Mutations in a minibinder against a DUF5069 domain-containing protein

The starting design is a 72-residue minibinder that rests two helices and an extended C-terminal tail on its target, a DUF5069 domain-containing protein from Verrucomicrobiota. All structures and effects on binding described here are computed predictions, not laboratory measurements.

Target sequence: MSTTKQFPCEPRTPVGGLLYFGRMLDKIRKHARGELRDEYLPNMGKGMDSRLCNFLHVDYAVLKDFTLAGSSDEQVFEWCAQQGRRLNADDVIIWNDFVSKRGWNDQATPVLEKQKAESGVGHRADLRTFFEFWDVDEGRKP

Starting design: QNYKGYSKDEQALIAVSQFLARMLKDGTGTPEQIAASKAQIPILKERIANGEDGSDSSDSDDSLEEDPSARN

Here is the predicted structure of the unmutated complex.
């Protein structure tokens, strides 16, 4: 098994219509294989993971174990809908607008600017959200 | 249908137990999925018994529960 440390997958590919959900599961799987970069470990099950699990009314540790039981992204999504709160179309819109804009003019802006500075991109005014910052920080965009 | 009056850990225990029962009844779920669900039941019972329920006093402030230097 490779020990090369990897970034999580990008957050915009939807699972069950939800942004970020697939990235949360990818972190779980990569961490279990020893392949997730260390800077992602302290916040597993916290931060955005916790907000998403709370929004879905599911327990992160139970979701993690079901994911690691060989479940596909869509199986874990359906598991969430059965275990917790099945989302309507407006719920999906609200989550996606929240998570894709996180860091822009909200409570998390100071954290975003701190992380931008630590990564040497504090001067980049075009990186206004965590999603935009991650594109650069994770090497998907210049 | 709803779990009003239960703590977060009690709600999780009820949900896992019902999901496990559905997998067994319907013949769905791989052996690994069934085993993972079964393994969660005693873990959740212990969390409930120890009084370490996921009491949700506030989720609006991520900075209290996360490391601002780490990534999501």
């Amino acid at each position: 098994m490779s020990t090369t440390k990897q970034f999580p997958c990008e957050p915009r590919t939807p699972v069950g219509g939800l942004l970020y959900f697939g990235r949360m599961l990818d972190k779980i799987r990569k961490h279990a294989r020893g392949e997730l970069r260390d800077e992602y470990l302290p916040n597993m099950g916290k931060g955005m993971d916790s907000r998403l699990c709370n929004f879905l009314h599911v327990d992160y540790a139970v979701l993690k174990d079901f994911t690691l039981a060989g479940s596909s992204d869509e199986q874990v999504f359906e598991w969430c809908a059965q275990q917790g709160r099945r989302l309507n179309a407006d719920d999906v819109i609200i989550w996606n607008d929240f998570v894709s804009k996180r860091g822009w003019n909200d409570q998390a802006t100071p954290v975003l600017e701190k992380q931008k500075a630590e990564s040497g991109v504090g001067h980049r005014a075009d990186l206004r959200t965590f999603f935009e910052f991650w594109d650069v920080d994770e090497g998907r965009k210049p | 249908q709803n779990y009003k009056g239960y703590s977060k850990d009690e709600q999780a225990l009820i949900a896992v137990s019902q999901f496990l029962a559905r997998m067994l009844k319907d013949g769905t779920g791989t052996p690994e999925q069934i085993a993972a669900s079964k393994a969660q039941i005693p873990i959740l019972k212990e969390r409930i018994a120890n009084g370490e329920d996921g009491s949700d006093s506030s989720d609006s402030d991520d900075s209290l529960e996360e490391d601002p230097s780490a990534r999501n």

In the binder's first helix, F19 lies against target F66, W79, Q82 and Q83. In the second, Q40 hydrogen-bonds to target D65 and R47 pairs with target D59. The tail reaches a separate patch, where binder R71 forms a salt bridge with target D137 and binder N72 meets target M48 and W134.

Given K8M, E66L and D67H, the model expects much weaker binding than for the starting design. Beforehand, binder K8 grazes target N54, E66 rests on target G47, and D67 has a backbone hydrogen bond with target N43. The candidate loses three charges and cannot be placed reliably, so no single mutation can be blamed.

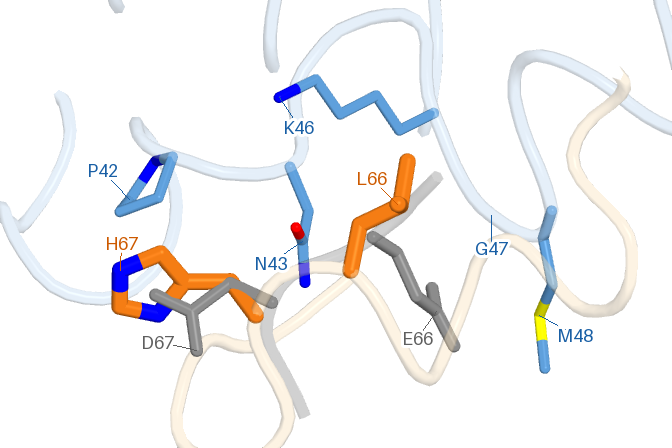
E66L and D67H near target N43, K46 and G47, with old side chains gray, new ones orange and target residues blue. Throughout, dashed lines are the polar contacts of just the one model drawn; some don't hold up in repeat predictions, and the text doesn't count them.

Judged against the starting design, F19Y, Q40V and S69T confer greatly diminished predicted binding. Tyrosine adds a hydroxyl to the ring beside target F66 and W79, valine cannot reproduce the glutamine's hydrogen bond to target D65, and threonine adds bulk where serine bonds to target K114. Any of these might contribute, but no dependable complex emerges.

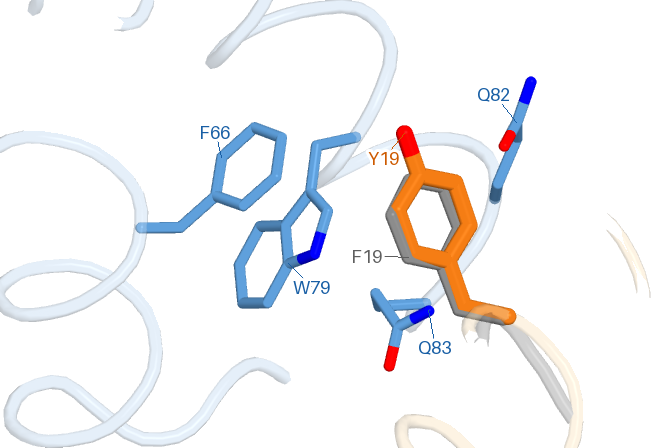
F19Y among target F66, W79, Q82 and Q83.

With A36R, Q40R and D67N, predicted binding goes up. Binder R36 lies against target A69 and G70, where alanine made only glancing contact. R40 turns the hydrogen bond with target D65 into a salt bridge and extends along target L68 and A69, while N67 keeps the backbone bond to target N43.

The binder also shifts. Its K8 now pairs with target D59 and its D9 moves away from that like charge, although A15 loses contact with target Q83 and V16 with target V62. Better charge matching on this acidic face plausibly helps, though no mutation is isolated. This candidate becomes the best design so far.

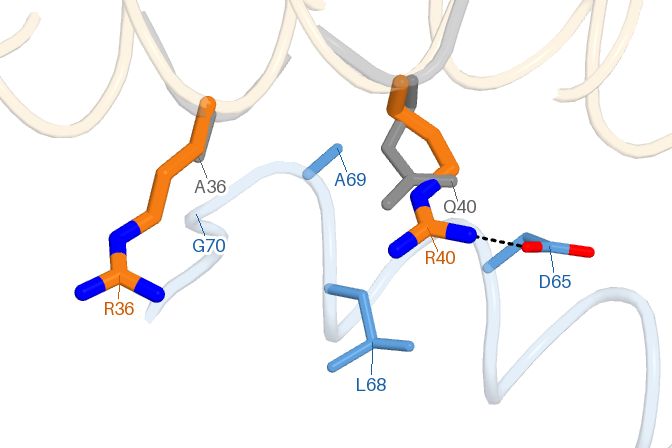
Q40R and A36R beside target D65, L68, A69 and G70, with the old binder laid onto the new pose.

Should F19N, S37F and E66H be added, recognition of the target is expected to deteriorate sharply. In the shifted pose, binder F19 touches target F66, S71 and Q75, S37 hydrogen-bonds to the backbone of target A69, and E66 still meets target G47. Losing the aromatic ring or the serine hydroxyl could explain why no convincing placement remains.

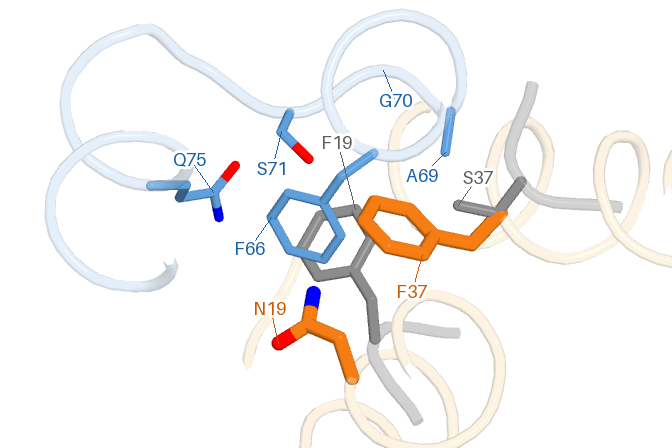
F19N and S37F near target F66, A69, S71 and Q75.

For R47L, D59F and N72G, the computed verdict is strongly unfavorable. Leucine cannot keep the salt bridge that binder R47 now makes with target D65, and glycine has no side chain to set against target M48 and W134. The binder's own D59 had no persistent contact. The new geometry is too uncertain to separate these effects.

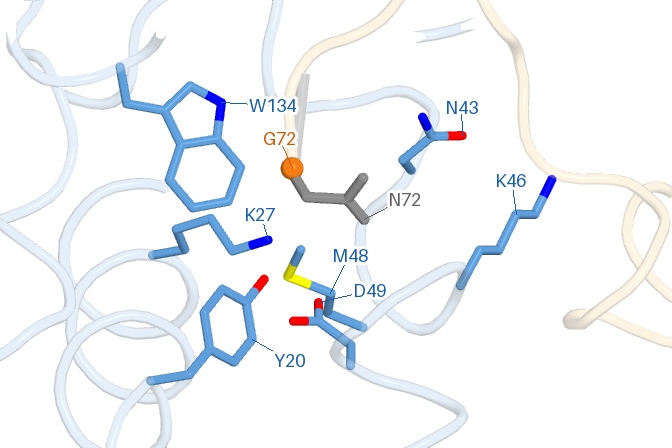
N72G with target M48, D49 and W134.

Given K8M, R36K and N72T, the model expects greatly reduced binding and finds no reliable arrangement. Methionine removes the charge paired with target D59, lysine replaces the arginine lying on target A69 and G70, and threonine puts a branched side chain by target M48 and W134. The lost salt bridge and the altered tail end are both plausible causes.

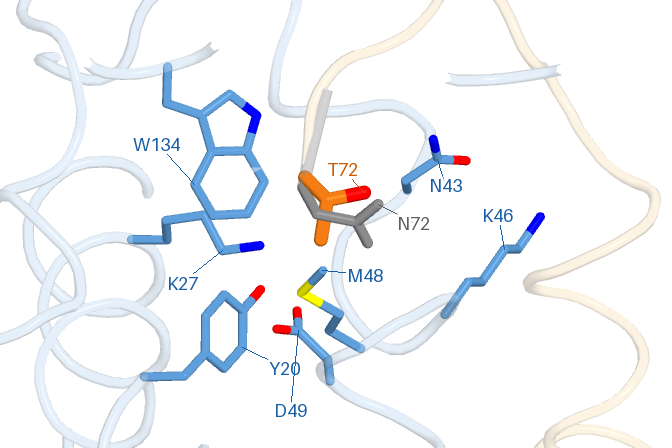
N72T with target M48, D49 and W134.

Compared with the best design so far, K38I, P42A and S55D confer improved predicted binding, and all three are carried forward. None of these positions holds a lasting contact before or after, although binder V16 gains one with target F66. Replacing proline with alanine may steady the second helix, but the contacts do not establish a cause.

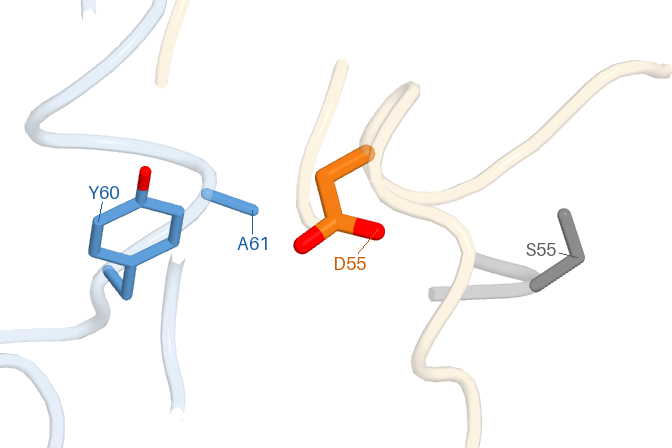
S55D with target Y60 and A61, the old binder laid onto the new pose.

If R40I, R47K and P68G are made, modelled binding falls steeply, leaving no trustworthy pose. Both arginines had paired with target D65; isoleucine has no charge, and lysine has a shorter reach. Glycine probably loosens the tail where proline sat against target V111.

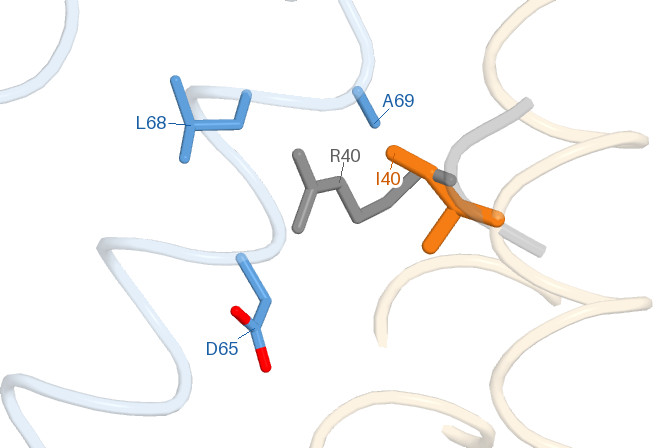
R40I beside target D65, L68 and A69.

Should A15M, E66F and A70R be introduced, predicted recognition deteriorates severely. Binder A15 had nestled against target W79, E66 against target G47, and A70 against target P42, with backbone bonds to target N43 and Q115. Larger side chains may not fit the alanine sites, although the candidate's contacts cannot be resolved.

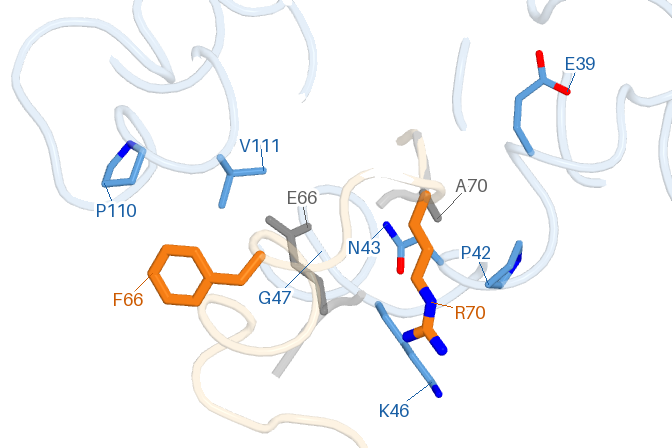
A70R and E66F near target P42, N43 and G47.

For D59Y, S63T and N67T, the predicted verdict is heavily unfavorable. Binder positions 59 and 63 still form no stable contacts, and T67 retains the backbone bond to target N43. Binder L44 slips off target D65, but that hardly explains so large a decline.

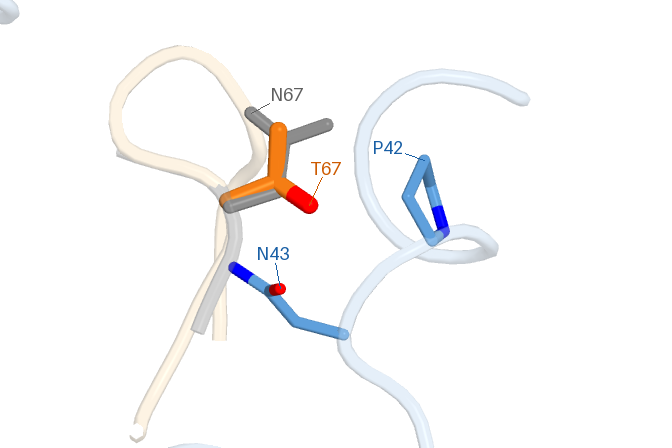
N67T beside target P42 and N43.

Given D59Y and R71Q, the model expects far poorer binding, with no well-defined complex. Binder R71 had lain against target E39, Y40, Q115 and F133 while bonding to target S119 and D137. The shorter, neutral glutamine cannot supply that salt bridge. However, D59Y also appears in the preceding candidate, so R71Q may not be solely responsible.

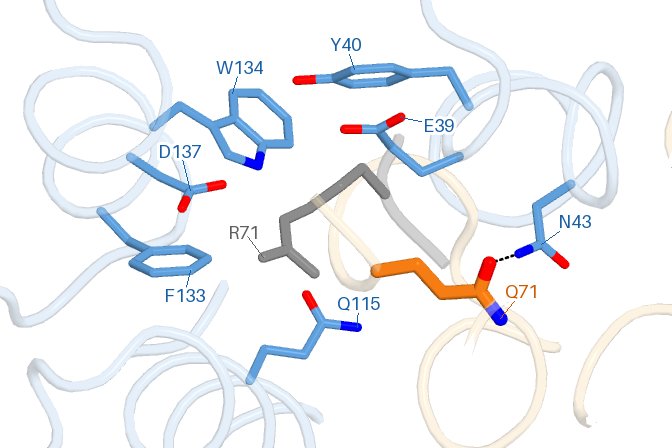
R71Q among target E39, Y40, F133 and D137.

Judged against the best design so far, D55T, E65Y and E66K confer essentially no change in predicted binding and are not kept. Binder position 55 remains without a regular partner, position 65 brushes target Q107 instead of K46, and K66 gives up the contact with target G47. Nearby, binder P68 moves from target V111 to K114, and S69 from target K114 to E118. The G47 contact therefore appears dispensable in this setting.

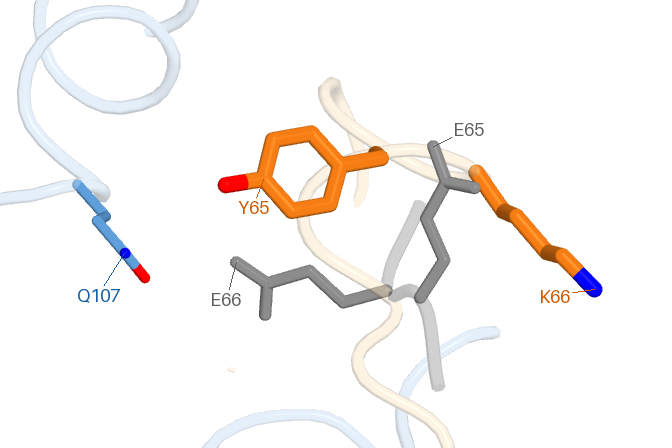
E65Y and E66K with target Q107, the old binder laid onto the new pose.

With S37F and E66T, predicted binding goes down. Binder F37 still touches target A69 but lacks the serine's hydrogen bonds, and T66 meets target K46 instead of G47. Binder Q33 also loses its bonds to target G70 and Q75, and F19 leaves target S71, while S69 gains a bond to target E118. The bulky ring may disturb the close seating of the second helix.

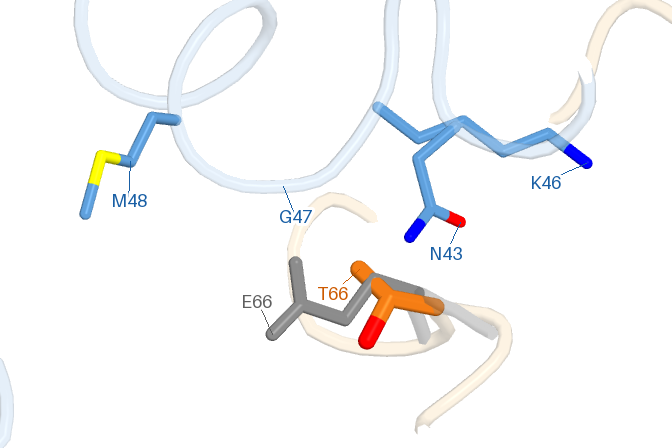
E66T near target N43, K46, G47 and M48.

Should A12Y and R71H be made, recognition is predicted to worsen greatly, and the binder's placement becomes uncertain. Tyrosine may crowd the site where A12 meets target V62 and D65. Histidine, shorter than arginine and mostly uncharged, is unlikely to preserve the pairing with target D137.

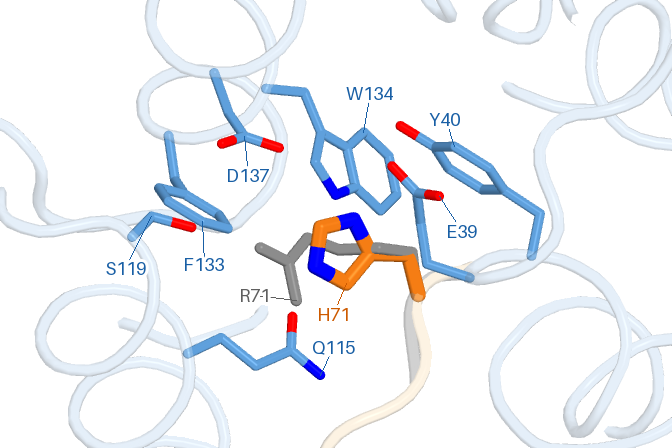
R71H among target Y40, S119, F133 and D137.

For R36Q and L64D, the computed verdict is favorable, and both are retained. Binder Q36 keeps the contacts with target A69 and G70, suggesting that this position needs no positive charge. D64 just reaches target K46, whereas leucine had no consistent contact. A weak charge attraction or the removal of an exposed hydrophobic group could contribute.

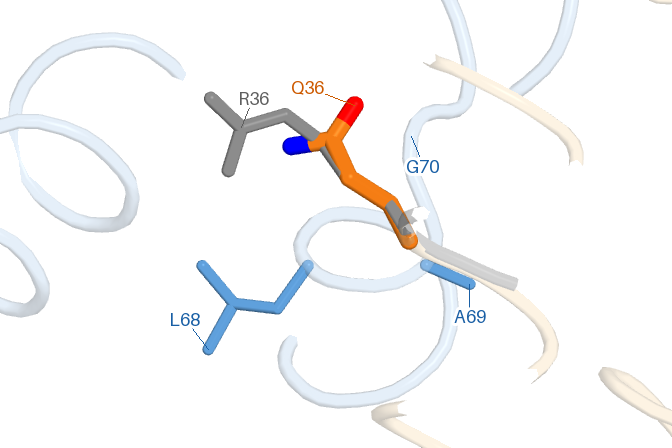
R36Q beside target L68, A69 and G70.

Given F19S, R40Y and R47M, the model expects much weaker binding and yields no credible pose. Serine removes the ring that lay on target F66, and the other mutations eliminate the salt bridges to target D65. Both helices probably lose their footing.

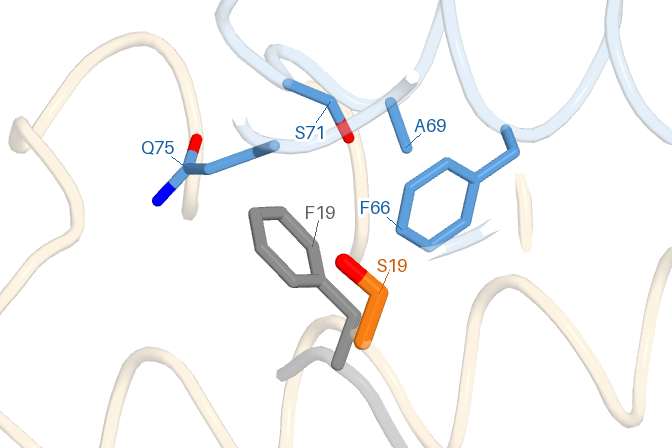
F19S near target F66, S71 and Q75, with the variant laid onto the earlier design's pose.

The best design overall carries A36Q, K38I, Q40R, P42A, S55D, L64D and D67N. It is predicted to bind far better than the starting design, and its interface is modelled with confidence.

Final design: QNYKGYSKDEQALIAVSQFLARMLKDGTGTPEQIAQSIARIAILKERIANGEDGDDSSDSDDSDEENPSARN

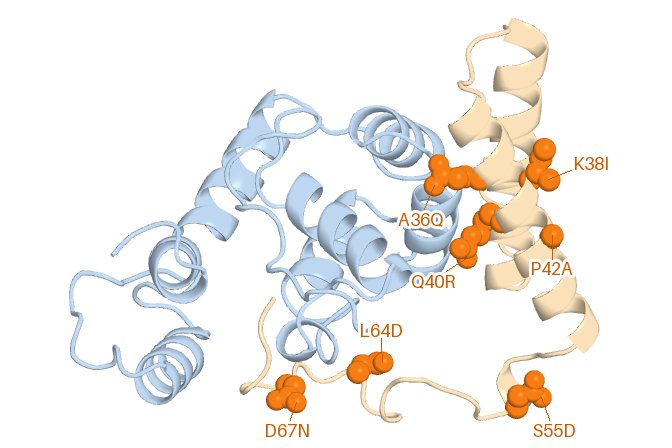
The whole final complex, with the target pale blue, the binder pale orange and side chains that differ from the start as orange spheres.

The predictions favor a binder that holds both patches of this target. On the helices, they favor positive side chains facing acidic residues: K8 at target D59, and R40 and R47 at target D65. They also favor phenylalanine at 19 against target F66, small residues at 12 and 15, serine at 37 bonding to the backbone of target A69, and glutamines at 33 and 36 beside target G70. In the tail, they favor P68, a small A70, a long, positive R71 reaching target D137, and N72 against target M48 and W134.

Because the mutations come in groups, these individual preferences are inferences. The predictions argue against removing the salt bridges, enlarging the closely seated small residues or shortening the side chains at the tail's end. Aromatic residues at binder position 59 also accompany large predicted losses, for reasons the contacts do not reveal.